# Nanobody replacements at the RRM domain of human La-related protein 6

Target, the RRM domain of human La-related protein 6: KMLLVYDLYLSPKLWALATPQKNGRVQEKVMEHLLKLFGTFGVISSVRILKPGRELPPDIRRISSRYSQVGTQECAIVEFEEVEAAIKAHEFMITESQGKENMKAVLIGMKPP

Starting nanobody (VHH): QWQLVESGGGLVQAGGSLRLSCTASGFTLRIIPMGWYRQTAGNEREWVAFIDTSLGPGYADSVEGRFTISRDNAKNTVYLQMNSLKPEDTAVYYCAAFAFDRRRNSLTRYWGQGTPVTVSS

In silico complex, binder last:
């Protein structure tokens, strides 16, 4: 039920939010934007920002080797109440990133055997 | 502890108006995003309206032009003004707050208890 969002600052809106400020207010504005954007697909339970070089939460640490963006750049985790909402958000992001530089998303929490 | 309490629901005729209120205790709403959601029996909660801390509000297509979300920071309260109500608007309405958790660098959603709205034809 989680979406990993990366290349955040390829988004012009997030880039504009981040440029004039460098403190925790930037993080809150980024999370608010993601909440507003992805909240249209379903009920969101949380938005988390993962900073590079910081200790990862245990659930993310287990999968970090499969997603090179985690730990190397600032990423966001958007958690939905329902998996269907996460799938819709992912499909939207694939369509929006077609042929354009923009933030990207992948579904996470699935484990290969 | 913290609480979100909705009020203002009830029975109203189609074409009528209601104003829902969501008042927070135990934390301050002025710096956190808020939203209204609604739920009919057997269905998942549906997003209705959003208000963030910096930009104007957002609305679901089904309610845009009829519903208005607003914030009164002095009363620690968020409102949903519902005009031109239709029977399809019948639902239990929930407010949600997205509180910042510094330890987790995250926004986490909290629900109110819900307030029922019935729109009769």
């Amino acid at each position: 039920k989680m979406l990993l969002v990366y290349d955040l600052y390829l988004s012009p809106k997030l880039w504009a939010l981040a440029t004039p400020q460098k403190n925790g207010r930037v993080q809150e504005k980024v999370m608010e934007h993601l909440l507003k954007l992805f909240g249209t697909f379903g009920v969101i339970s949380s938005v988390r920002i993962l900073k590079p070089g910081r200790e990862l939460p245990p659930d993310i640490r287990r999968i970090s080797s499969r997603y090179s963006q985690v730990g190397t750049q600032e990423c966001a985790i958007v958690e939905f109440e329902e998996v269907e909402a996460a799938i819709k958000a992912h499909e939207f992001m694939i369509t929006e990133s077609q042929g354009k530089e923009n933030m990207k998303a992948v579904l996470i929490g699935m484990k290969p055997p | 502890q913290w609480q979100l309490v909705e009020s203002g629901g009830g029975l109203v005729q189609a074409g009528g108006s209601l104003r829902l209120s969501c008042t927070a205790s135990g934390f301050t709403l002025r710096i956190i995003p808020m939203g209204w959601y609604r739920q009919t029996a057997g269905n998942e909660r549906e997003w209705v309206a959003f208000i963030d801390t910096s930009l104007g509000p957002g609305y679901a297509d089904s309610v845009e032009g009829r519903f208005t979300i607003s914030r009164d920071n002095a009363k620690n309260t968020v409102y949903l003004q519902m005009n031109s109500l239709k029977p399809e608007d019948t639902a239990v309405y929930y407010c949600a707050a997205f509180a910042f958790d510094r330890r987790r660098n995250s926004l986490t959603r909290y629900w109110g208890q819900g307030t029922p709205v019935t729109v009769s034809s």

The site spanned a target helix, where hydrophobic M31 and L35 lay among charged E28, E32 and K36, and a neighboring strand from S45 to I49. The nanobody's CDR1 and CDR2 loops met the helix, while CDR3 touched it and paired with the strand.

Numbering is sequential along each chain, and residues are the binder's unless assigned to the target. All structures and binding effects are model predictions, and experiments might show otherwise.

## Trial 1: P33V and G58L

With P33V in CDR1 and G58L in CDR2, predicted affinity increased over the start. Proline had touched target E32 and L35, and valine kept the L35 contact. Leucine reached target K36, where glycine had offered no side chain. Binder R30 and I32 also engaged target E28. Either replacement could have contributed, and both were carried forward.

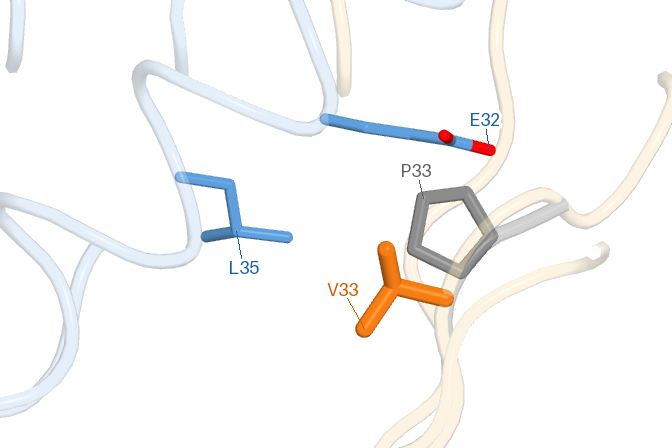
P33V beside target E32 and L35, with the old side chain gray, the new one orange and target residues blue. Dashes in these pictures mark polar contacts in a single prediction; the text counts only contacts that most of the models share.

## Trial 2: I32M

The CDR1 replacement I32M scored about level with the best design so far and was set aside. Methionine lay against target E28 and E32 as isoleucine had, suggesting that a branched side chain was not essential here.

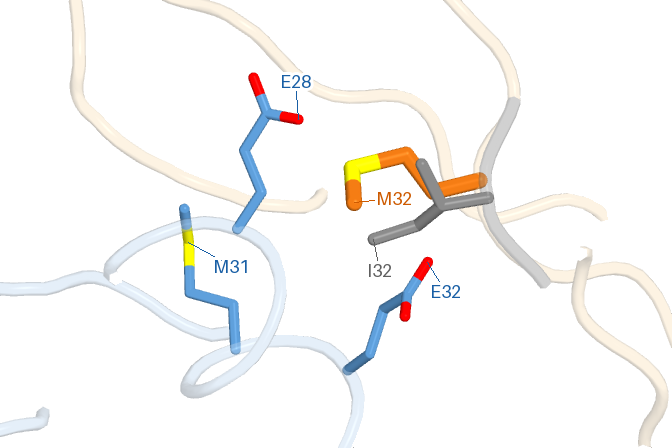
I32M with target E28, M31 and E32.

## Trial 3: S106Y and R109N

Combining S106Y and R109N in CDR3 left predicted affinity essentially unchanged, and neither was kept. Tyrosine added target S46 to serine's contact with target R48. Asparagine preserved the hydrogen bond to the target's I44 backbone but lost arginine's other contacts, including a salt bridge to target E81. Gains and losses may have canceled.

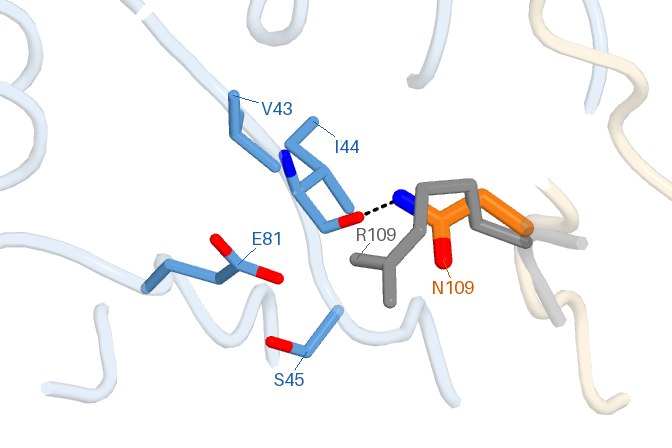
R109N with target V43, I44, S45 and E81.

## Trial 4: F50Y and T108L

F50Y in CDR2 with T108L in CDR3 was comparable by the score and was not adopted. Either aromatic ring covered target L35, K36 and G39, with no new bond from the hydroxyl. Leucine, like threonine, only grazed the target strand.

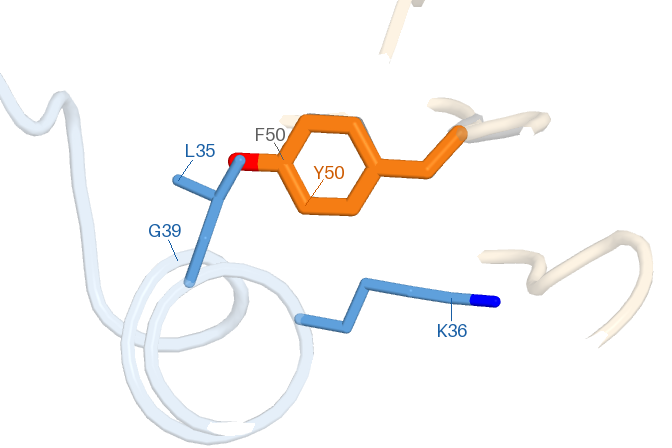
F50Y with target L35, K36 and G39.

## Trial 5: S54D, F100Y and S106I

Together, S54D, F100Y and S106I scored above the best design so far, and all were retained. In CDR2, aspartate formed a salt bridge to target K29 where serine had no steady partner, though it also approached acidic target E32. In CDR3, tyrosine preserved phenylalanine's packing against target E28 and M31, while isoleucine extended serine's reach from target R48 to S46. The new charge pair and wider packing were both plausible causes.

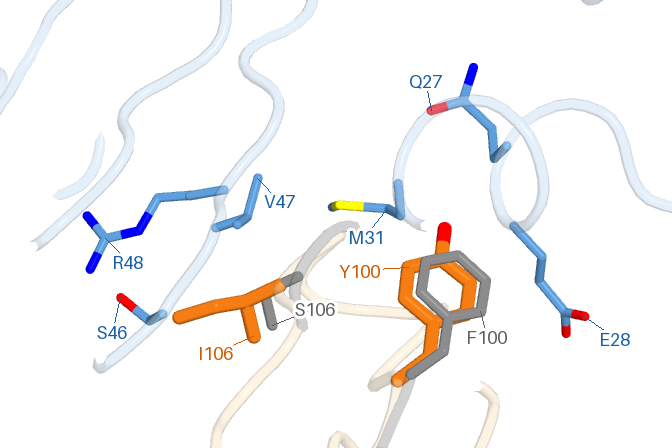
F100Y and S106I with target Q27, E28, M31, S46, V47 and R48.

## Trial 6: I32N and D52W

Predicted affinity held roughly steady with I32N in CDR1 and D52W in CDR2, so neither was kept. Asparagine exchanged packing for hydrogen bonds to target E28 and E32. Tryptophan gave up aspartate's salt bridge to target K36 and lay across target E32, L35 and K36, perhaps compensating with its broad ring.

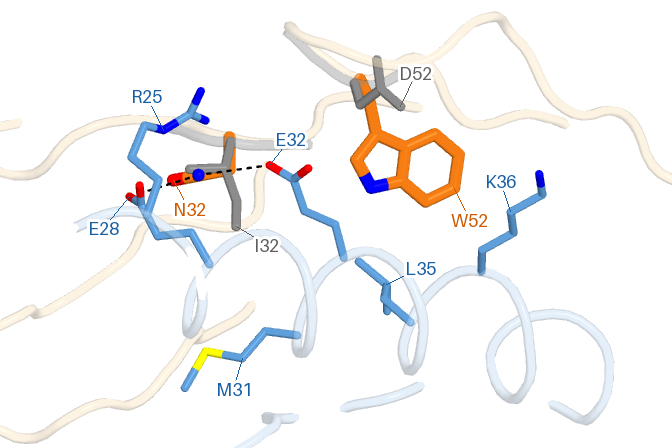
D52W and I32N with target residues including E28, E32, L35 and K36.

## Trial 7: R30K

R30K in CDR1 was expected to have little effect on affinity, and arginine stayed. Lysine kept the positive charge, reproducing both the salt bridge to target E28 and the proximity to positive target R25.

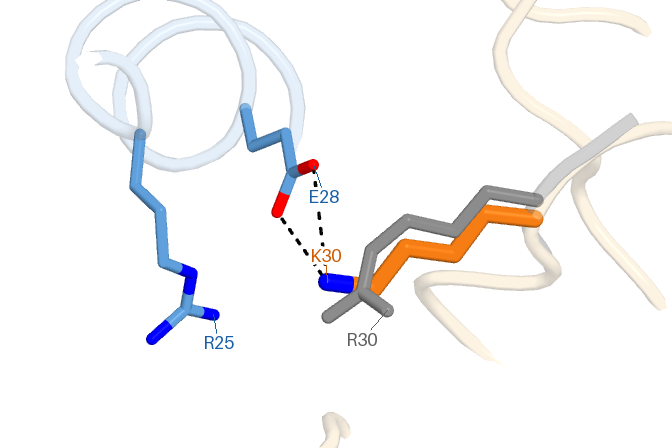
R30K with target R25 and E28.

## Trial 8: L107A

The CDR3 replacement L107A was slightly superior by the score and was carried forward. Alanine still touched target M31 and L35 and kept the backbone hydrogen bond to target V47. Binder I32 gained contact with the same hydrophobic pair, while F50 lost target L35. The smaller side chain may have let CDR1 settle closer.

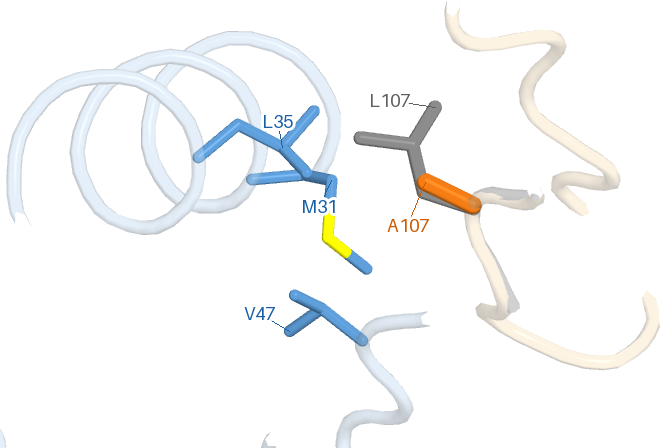
L107A with target M31, L35 and V47.

## Trial 9: R30Y

R30Y scored about the same as the best design so far and was dropped. Tyrosine lost the salt bridge to target E28 and only brushed target R25. Binder R102 paired with target E28 instead, possibly covering the loss.

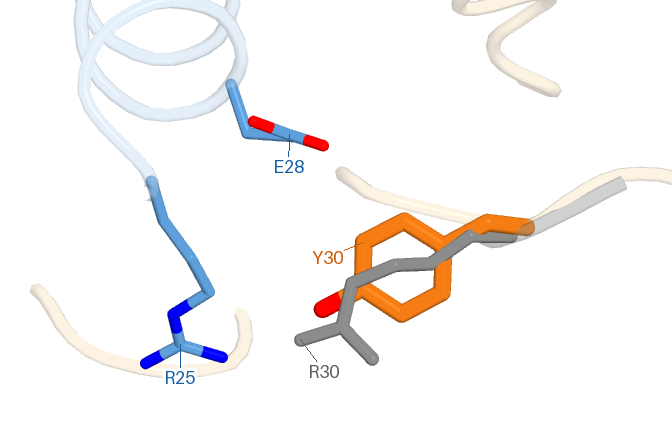
R30Y with target R25 and E28.

## Trial 10: L58E and I106T

L58E with I106T made little difference to predicted affinity, and neither was retained. Glutamate rested against target K36 as leucine had, without forming a salt bridge. The smaller threonine kept isoleucine's contact with target R48 but lost S46, suggesting that this extra packing was dispensable here.

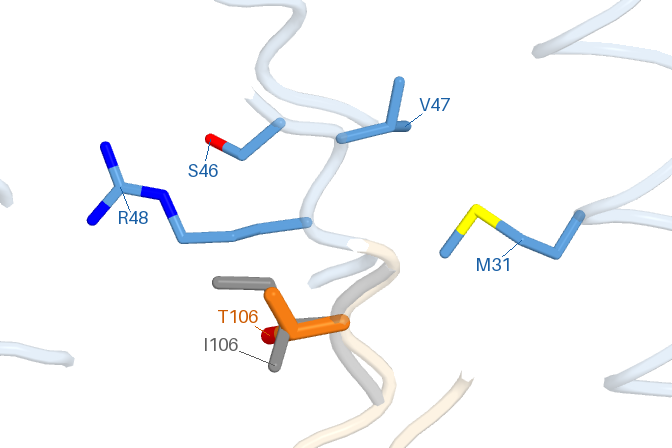
I106T with target M31, S46, V47 and R48.

## Trial 11: V33W

Predicted affinity decreased with V33W, so valine stayed. Valine had fitted against target E32, L35 and K36, whereas tryptophan held only L35. Framework Y37 also lost its hydrogen bonds to the target backbone at G39 and G42. The ring was probably too bulky for this spot on the helix.

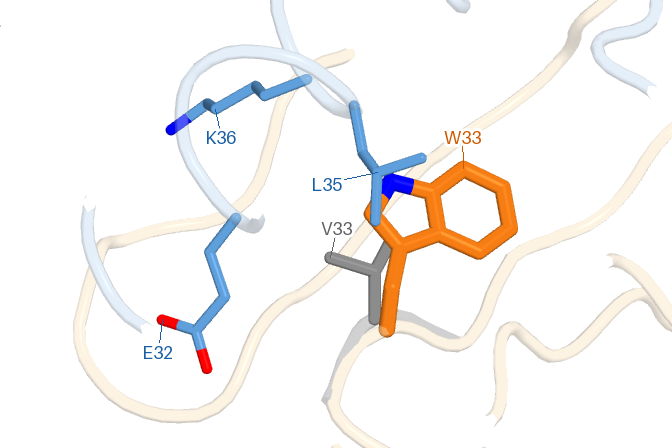
V33W with target E32, L35 and K36.

## Trial 12: L58W and N105F

The pair L58W and N105F scored below the best design so far and was discarded. Tryptophan kept leucine's contact with target K36 and added a hydrogen bond to its backbone. In CDR3, phenylalanine maintained backbone pairing with target I49 and reached target K51 and R54, but lost asparagine's hydrogen bond to target Q27. Binder Y37 also lost its bonds to the target backbone. These polar losses may have outweighed the added contacts.

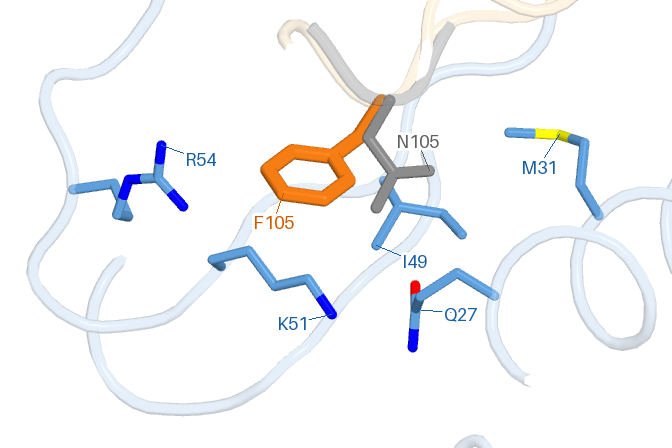
N105F with target Q27, M31, I49, K51 and R54.

## Trial 13: D54Y, F98M and Y100P

D54Y, F98M and Y100P together were expected to reduce affinity greatly, and none was kept. Y54 gained contacts along the helix but gave up the salt bridge to target K29. In CDR3, M98 kept target L35 and lost I44, while P100 lost the ring's packing against target E28 and M31. Proline may also have distorted the loop, though no replacement was tested alone.

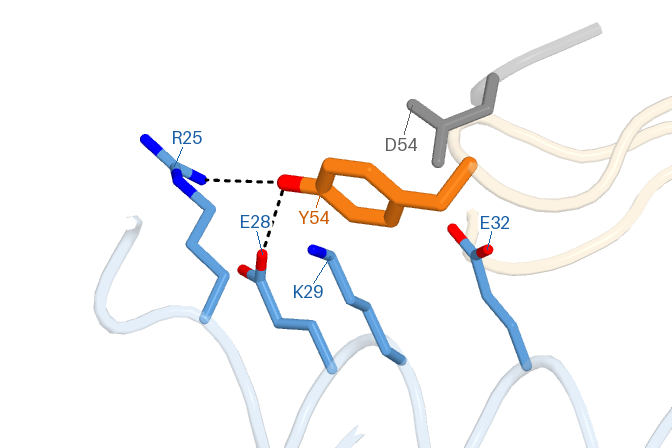
D54Y with target R25, E28, K29 and E32.

## Trial 14: R30K, G56N and R103E

The combination of R30K, G56N and R103E was about equal by the score and was set aside. Lysine preserved the salt bridge to target E28. In CDR2, asparagine bonded to target K36 through its backbone, as glycine had. CDR3 position 103 had no stable target contact with either charge.

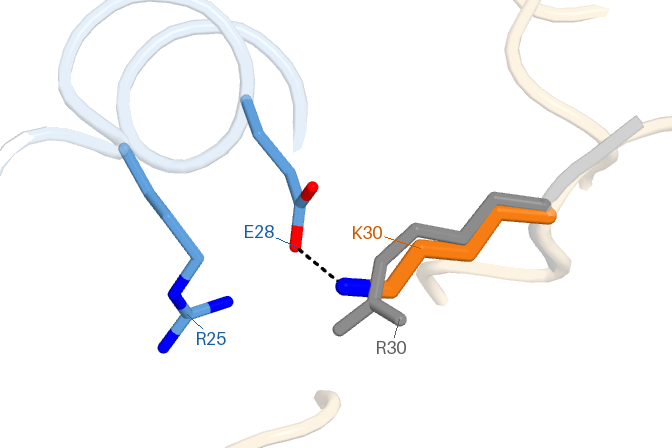
R30K beside target R25 and E28.

## Trial 15: V33L and D52K

With V33L and D52K, predicted affinity stayed about the same, and neither was adopted. Of valine's partners, leucine kept only target L35. Lysine replaced the salt bridge to target K36 with a like-charge pairing, but removed the like-charge pairing with target E32. Between these opposite charges, either sign may be a compromise.

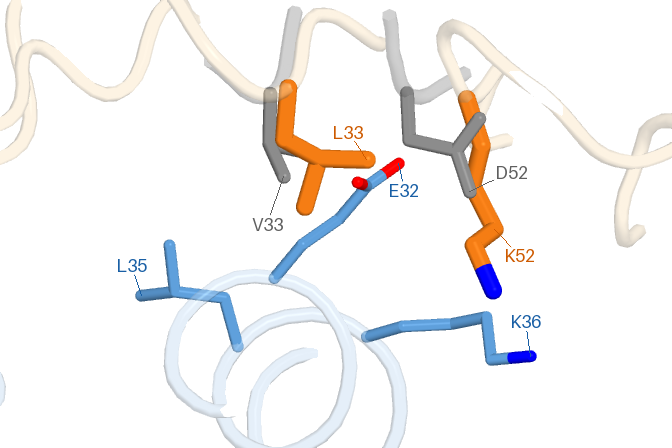
D52K and V33L with target E32, L35 and K36.

## Trial 16: V33N, R104W and T108Y

The design with V33N, R104W and T108Y was inferior by the score and was dropped. Polar asparagine only skimmed target E32, L35 and K36, where valine had packed. In CDR3, W104 lost arginine's faint contacts, and Y108 remained as peripheral as threonine. Weaker packing at 33 was a plausible cause, but was not isolated.

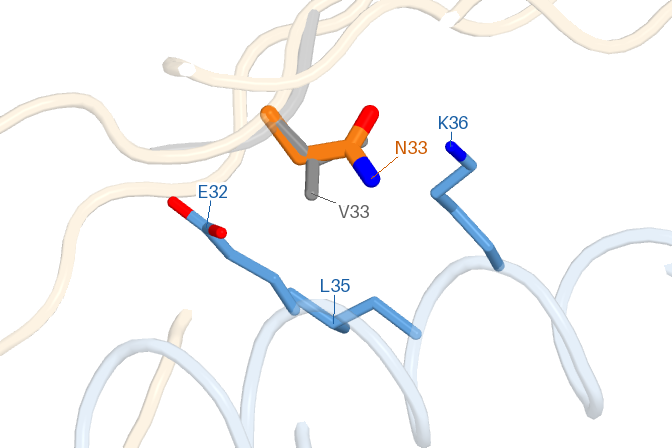
V33N with target E32, L35 and K36.

## Trial 17: R30K and G56N

R30K and G56N, this time with R103 intact, scored on a par with the best design so far and were not kept. The salt bridge to target E28 and the backbone bond to target K36 both persisted.

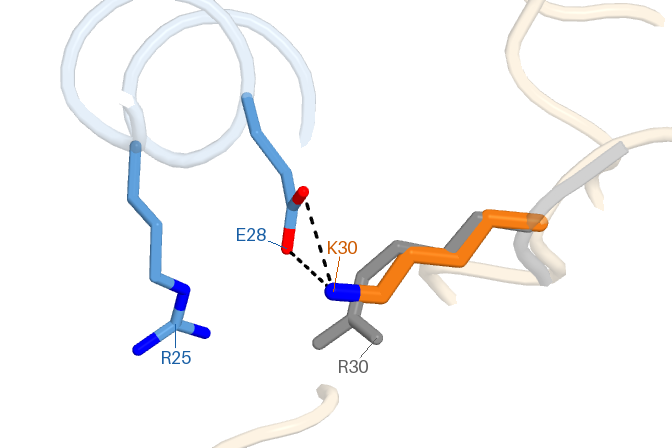
R30K near target R25 and E28.

## Trial 18: R104E

R104E left predicted affinity much as it was, and arginine stayed. Arginine had grazed target R48 and I49. Glutamate only grazed R48, apparently too loosely to benefit from the opposite charge.

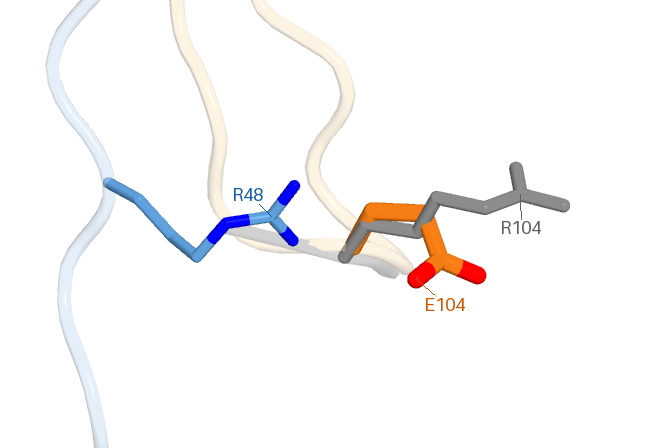
R104E with target R48.

## The design with P33V, G58L, S54D, F100Y, S106I and L107A

The best design overall came from trial 8 and scored far above the start, with a confidently predicted interface.

Final nanobody: QWQLVESGGGLVQAGGSLRLSCTASGFTLRIIVMGWYRQTAGNEREWVAFIDTDLGPLYADSVEGRFTISRDNAKNTVYLQMNSLKPEDTAVYYCAAFAYDRRRNIATRYWGQGTPVTVSS

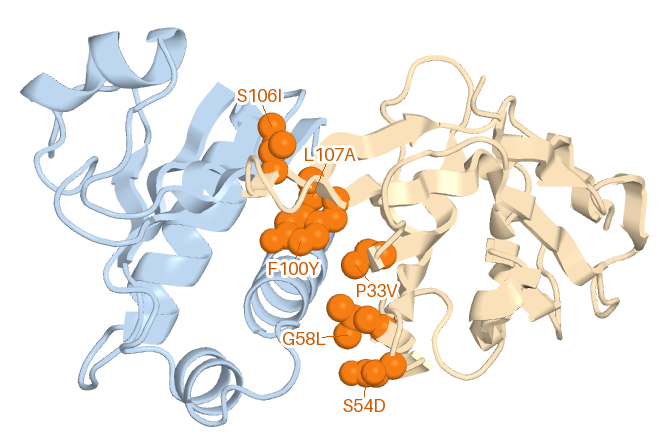
The whole final complex, with the target pale blue, the binder pale orange and side chains that differ from the start as orange spheres.

## What this target wants from a binder

Along the target helix, the predictions favored aliphatic side chains at binder 32, 33 and 107 around target M31 and L35, flanked by aromatic F98 and Y100. Single replacements gave the clearest evidence on size: valine scored above tryptophan at 33, and alanine slightly above leucine at 107. Position 32 was more permissive. At the rim, R30 paired with target E28, D54 with target K29 and D52 with target K36, although the pairs at 30 and 52 were replaceable.

Along the target strand, the favored design used the backbones of binder 105, 107 and 109 to pair with target I49, V47 and S45. Polar N105 also bonded to target Q27, and framework Y37 to the target backbone. Reversing the charge at peripheral 103 or 104 brought no predicted gain.

The predictions argued against a very bulky residue at 33. With less certainty, because the replacements came in groups, they also disfavored a polar residue at 33, large aromatics at both 58 and 105, and losing D54 together with the rings at 98 and 100.